Scientist: The target is the carbohydrate diacid transcriptional activator CdaR from Clostridium chromiireducens.

Target sequence: MSMSTTNDLYKINLLTLVHPYIKKLIKFDDQNKTELFKTLKTYLENNRNANDTSIQLNIHRSTFFYRYNKIQGLLDISLGNNNNLFKLELSFKILDYNTLTKSKL

Starting binder: NLSKKQVKEMKKKVKNAKTKEDFEEALDLMFEAVYGDISEEYKEELKKMSKKELKKLAKSWIKLAELLADKGMPDEEFKKFFKKIQ

All structures and binding effects here are computed predictions, not laboratory measurements.

The first round is F31→M in the binder, whose ring lies against target H19 and P20. What happens?

Colleague: Predicted affinity falls. Methionine keeps P20 but loses H19, and the binder shifts, suggesting that a flexible chain braces this spot less well than a ring.

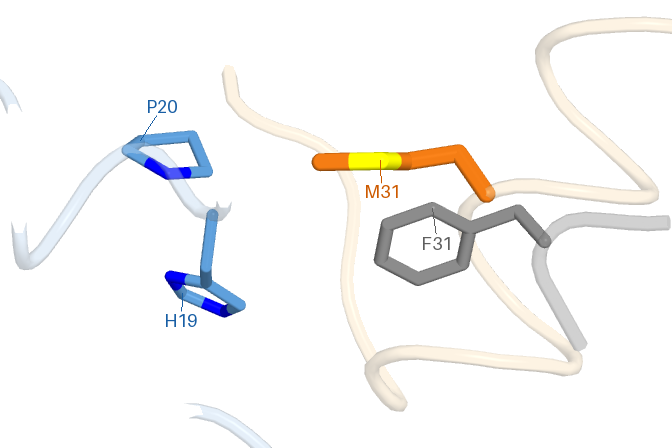
F31→M beside H19 and P20, with the old side chain gray, the new one orange and target residues blue. Dashes in these pictures mark polar contacts in a single prediction; the discussion ignores those that don't recur across predictions.

Scientist: Back to the starting design as reference, with Y35→L + S39→W? Y35 hydrogen-bonds to target S91 and the backbone of L17 and H19, and nestles among V18, H19, K87 and L90. S39 grazes P20.

Colleague: The modelled interface deteriorates sharply, and no reliable placement emerges. Losing tyrosine's network is a plausible cause, though the bulky tryptophan could contribute.

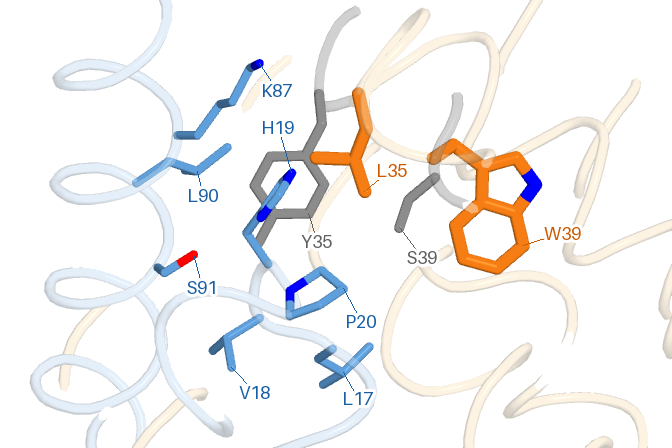
Y35→L + S39→W laid onto the earlier pose, near target L17, H19, P20 and S91.

Scientist: What about F78→V? That ring rests on target L90 and K93.

Colleague: It is predicted to weaken binding. Valine retains K93 but is probably too short to cover L90.

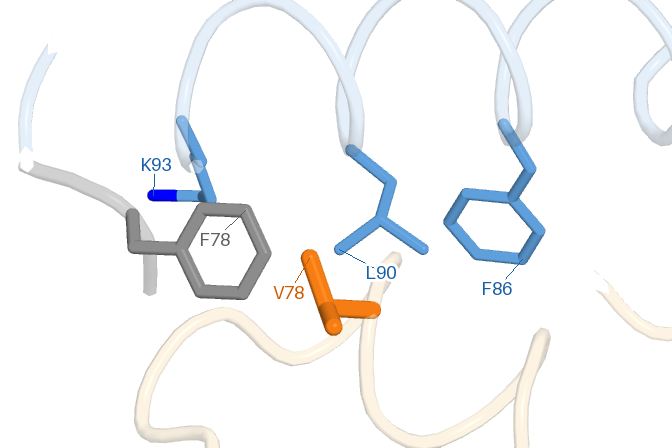
F78→V near target L90 and K93, with the old binder laid onto the new pose.

Scientist: And F78→L, at the same site?

Colleague: Predicted affinity is essentially unchanged, so the reference stays. The pose shifts and leucine only skims target K93 and Y97. Its greater bulk may help, but the contacts don't explain its advantage over valine.

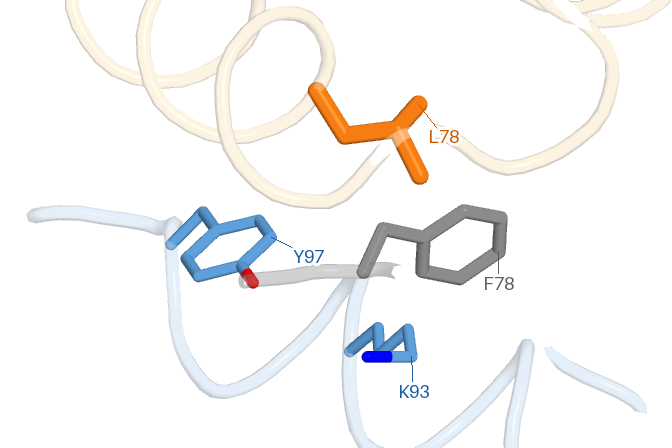
F78→L near target K93 and Y97, with the old binder laid onto the new pose.

Scientist: Y35→W + E45→A? Besides the networked tyrosine, this replaces a glutamate brushing target T16 and K23.

Colleague: The modelled interface deteriorates. Tryptophan keeps the L17 backbone bond and reaches target I94, while alanine meets I12. But the S91 hydrogen bond goes, and binder D37 loses H19 and K87, perhaps because the larger ring repositions the binder.

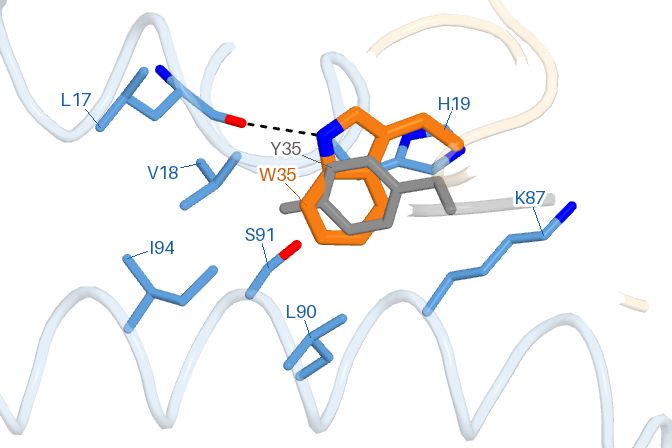
Y35→W among target L17, H19, K87, S91 and I94.

Scientist: M49→K + S60→A? M49 has no steady target contact, and S60 sits against target L17.

Colleague: Predicted affinity rises, making this the reference. In a shifted pose, lysine grazes target T16, and alanine lightly meets L9, I12 and L17. Binder K56 gains target I12, and binder K59 pairs with target D8. Alanine may suit this greasy patch and favor the helix, though neither substitution is isolated.

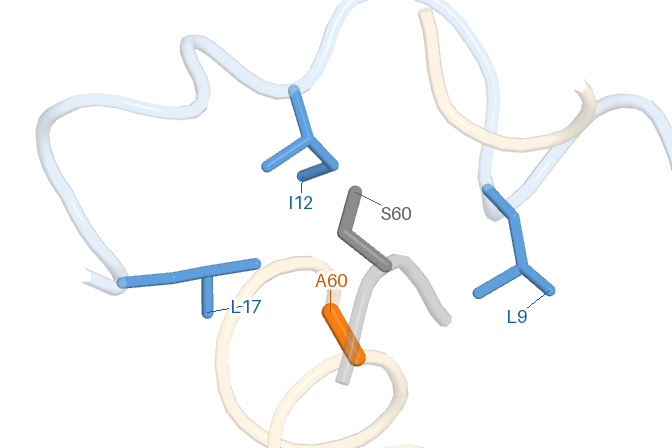
S60→A near target L9, I12 and L17.

Scientist: D37→I? The aspartate hydrogen-bonds to target H19 and forms a salt bridge with K87.

Colleague: Predicted affinity falls steeply, with no dependable pose. Isoleucine can make neither interaction, which likely explains it.

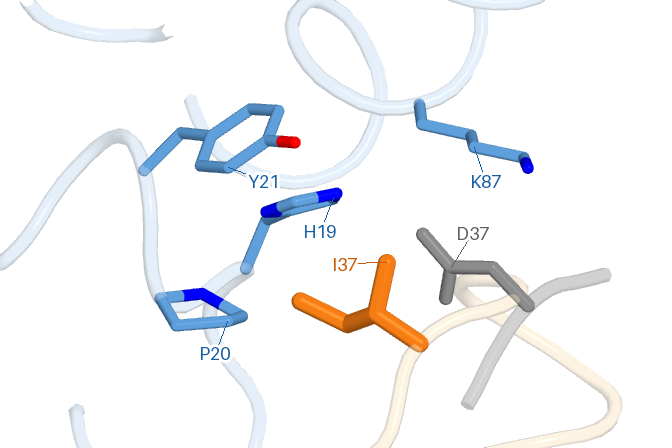
D37→I near target H19 and K87.

Scientist: Does D37→E, keeping the charge beside those partners, differ?

Colleague: It is predicted to weaken binding too, though less drastically. Both interactions survive, but binder F78 loses its contact with target Y97. The extra length may disturb the fit.

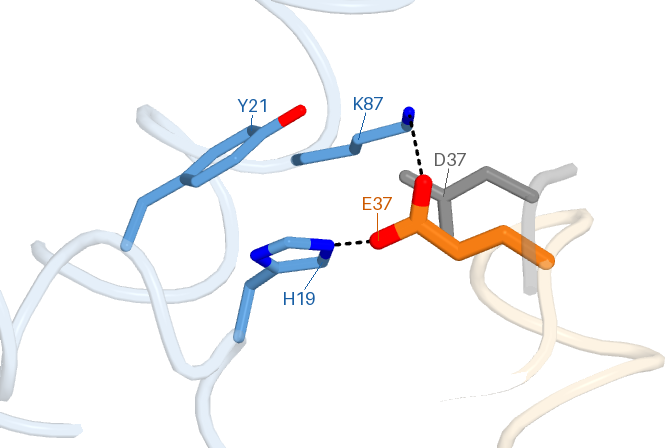
D37→E near target H19 and K87.

Scientist: Then D37→N + K79→V, where K79 leans on target Y97?

Colleague: Here the modelled interface deteriorates. Valine keeps Y97, while asparagine hydrogen-bonds to K87 but gives up the salt bridge and H19. The missing charge probably matters, although valine may share responsibility.

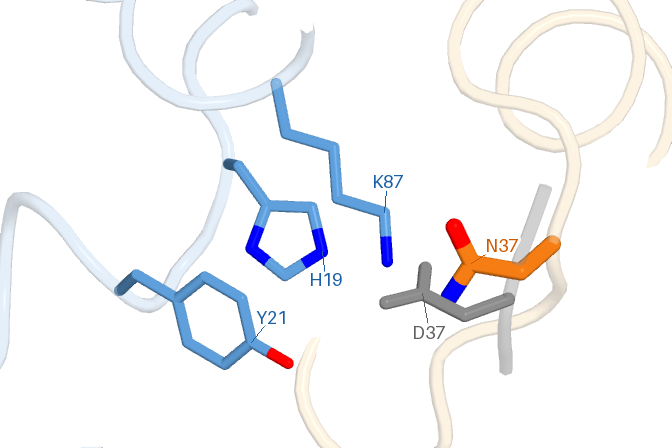
D37→N near target H19 and K87.

Scientist: L57→I + L68→R? L57 now skims target I12, T16 and L17, and L68 contacts L90.

Colleague: Predicted affinity drops. Isoleucine settles on T16, and arginine meets target F86 instead of L90. Trading nonpolar packing for a charge may be costly, but the effects aren't separable.

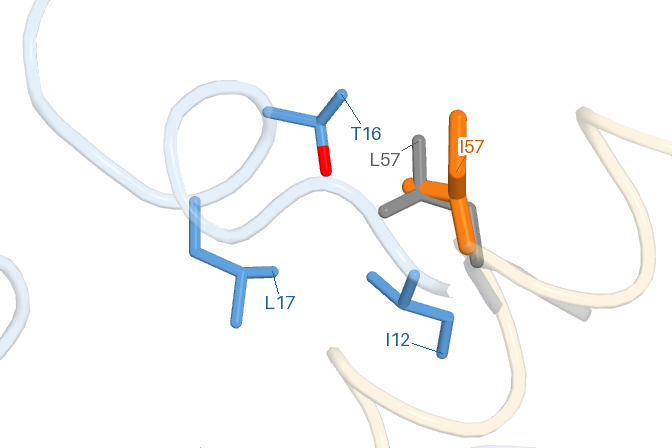
L57→I near target I12, T16 and L17.

Scientist: Y35→F, removing only the hydroxyl from the ring by target L17, H19 and S91?

Colleague: That is predicted to weaken binding. The ring still touches V18, H19 and L90, but its hydrogen bonds and K87 contact vanish. Packing alone seems insufficient.

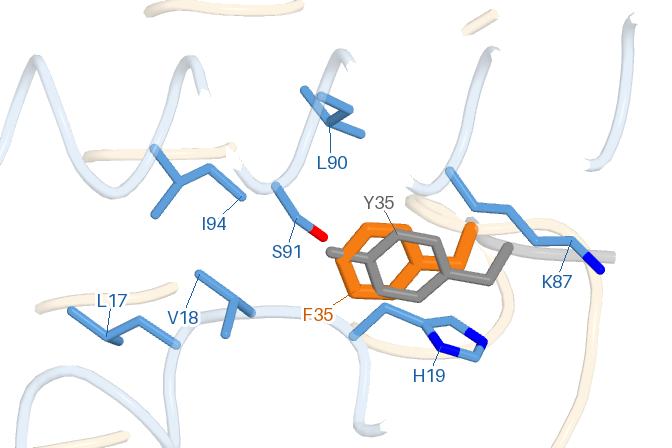
Y35→F among target L17, V18, H19, L90 and S91.

Scientist: Y42→H? In the reference, Y42 only brushes target T16 and P20.

Colleague: The modelled interface improves, and H42 is carried forward. Histidine brushes the same residues, so local contacts don't explain the gain. Elsewhere, binder F82 gains target L17, while the salt bridge to target D8 disappears.

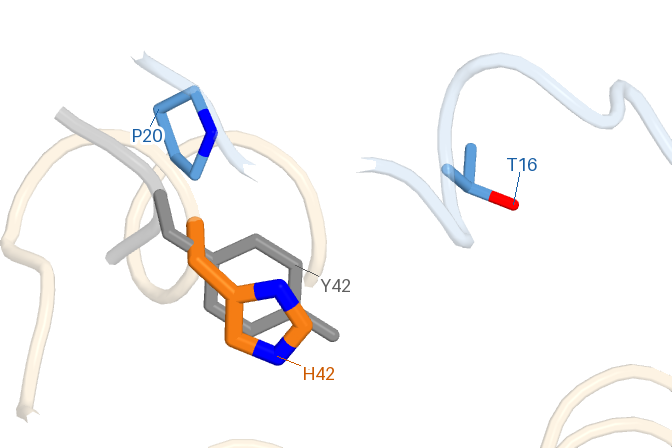
Y42→H near target T16 and P20.

Scientist: D37→W + W61→L + L68→F? These hold target H19 and K87, L17, and L90, respectively.

Colleague: Predicted affinity falls dramatically, leaving no trustworthy arrangement. Losing aspartate might suffice, as with isoleucine, so this says little about the other substitutions.

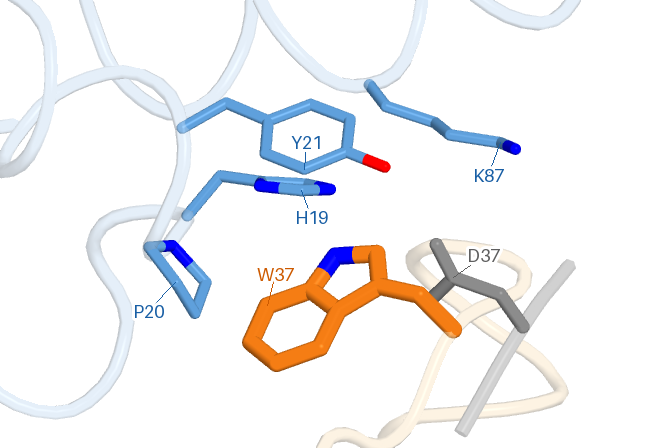
D37→W near target H19 and K87.

Scientist: F31→Y, adding a hydroxyl to the ring against target H19 and P20?

Colleague: Binding is predicted to weaken. Tyrosine keeps P20 and hydrogen-bonds to H19, but binder E41 loses P20 and binder K56 loses target I12. The new bond apparently doesn't repay the disturbance.

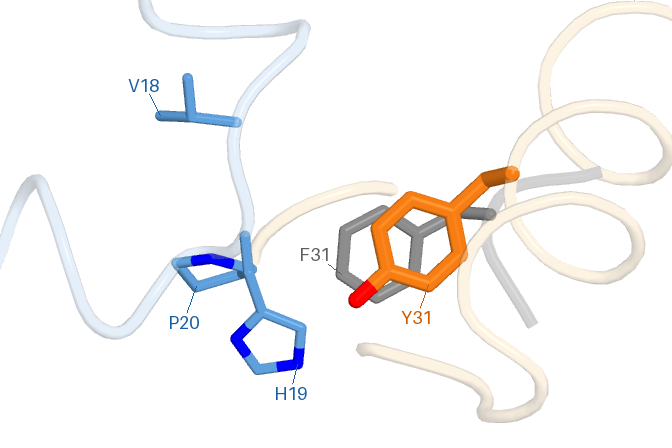
F31→Y near target H19 and P20.

Scientist: K49→R + E53→R + A60→T? K49 grazes target T16, E53 has no steady partner, and A60 skims L17.

Colleague: The modelled interface deteriorates. R49 still grazes T16 and R53 finds no partner. Threonine presses on target I12 and L17, while binder K56 loses I12. Branching may crowd the helix, though the arginines could also matter.

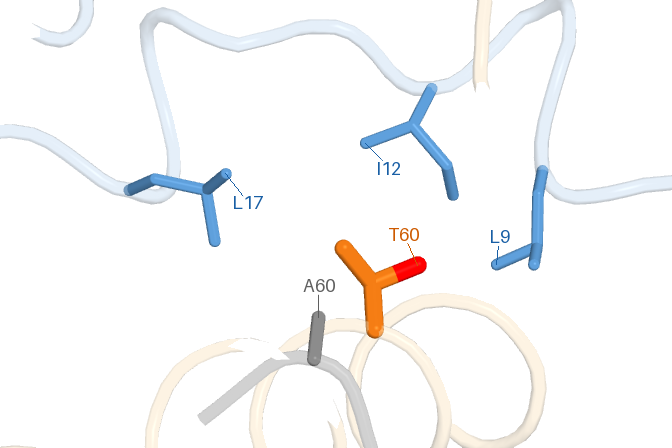
A60→T near target L9, I12 and L17.

Scientist: F23→H + D28→N + K79→E? Only K79 has a steady target contact, with Y97.

Colleague: Together they are predicted to strengthen binding and become the reference. Glutamate keeps Y97, and the other two remain without steady contacts. The pose shifts, bringing binder A60 and F78 against target L17. Better coverage of that leucine may help, but no single substitution can be credited.

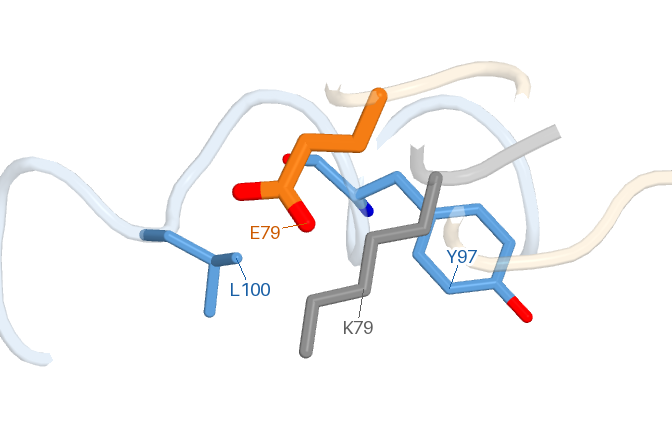
K79→E near target Y97 and L100.

Scientist: S39→E + P74→N + F78→Y? S39 brushes target P20, P74 touches L90 and K93 and makes a backbone hydrogen bond with Y97, and F78 now covers L17.

Colleague: Predicted affinity falls sharply. The pose moves: glutamate meets target H19 and P20, asparagine has no steady contact, and tyrosine sits on L90 and K93 instead of L17. Losing proline's packing and loop rigidity is one possible cause.

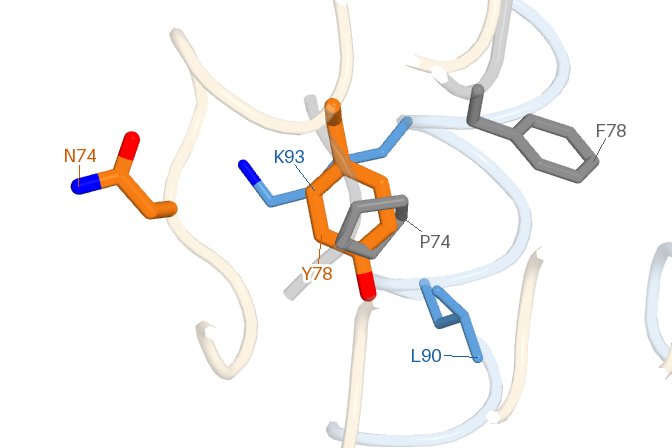
F78→Y and P74→N near target L90 and K93, with the old binder laid onto the new pose.

Scientist: Which design is best overall?

Colleague: The one carrying F23→H + D28→N + Y42→H + M49→K + S60→A + K79→E. Its interface is confidently modelled, and its predicted affinity is far above the start.

Final binder: NLSKKQVKEMKKKVKNAKTKEDHEEALNLMFEAVYGDISEEHKEELKKKSKKELKKLAKAWIKLAELLADKGMPDEEFEKFFKKIQ

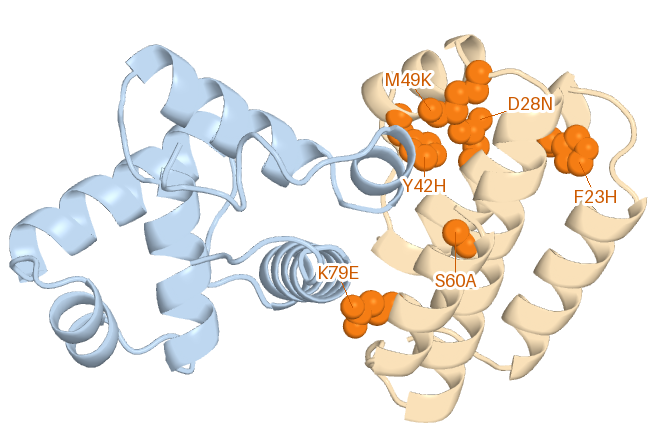
The final complex, with the target pale blue, the binder pale orange and changed side chains as orange spheres.

Scientist: What does this target want from a binder?

Colleague: The predictions favor tyrosine at binder position 35, combining ring packing with hydrogen bonds to target S91 and the L17 and H19 backbone. They favor a short acid at 37 for target H19 and K87, and phenylalanine at 31 against P20.

Around these, the favored surface is largely nonpolar. Binder L57, a small A60, W61, F78 and F82 surround target L17. Binder L68, M73 and P74 cover target L90, binder L64 meets target I94, and binder E79 rests on target Y97. Several of these were never varied alone, so their individual importance is uncertain.

The predictions argue against removing the hydroxyl at 35, making 37 longer or nonpolar, and shrinking 78 to valine. An added contact isn't enough either, since tyrosine at 31 gains a hydrogen bond yet lowers predicted affinity.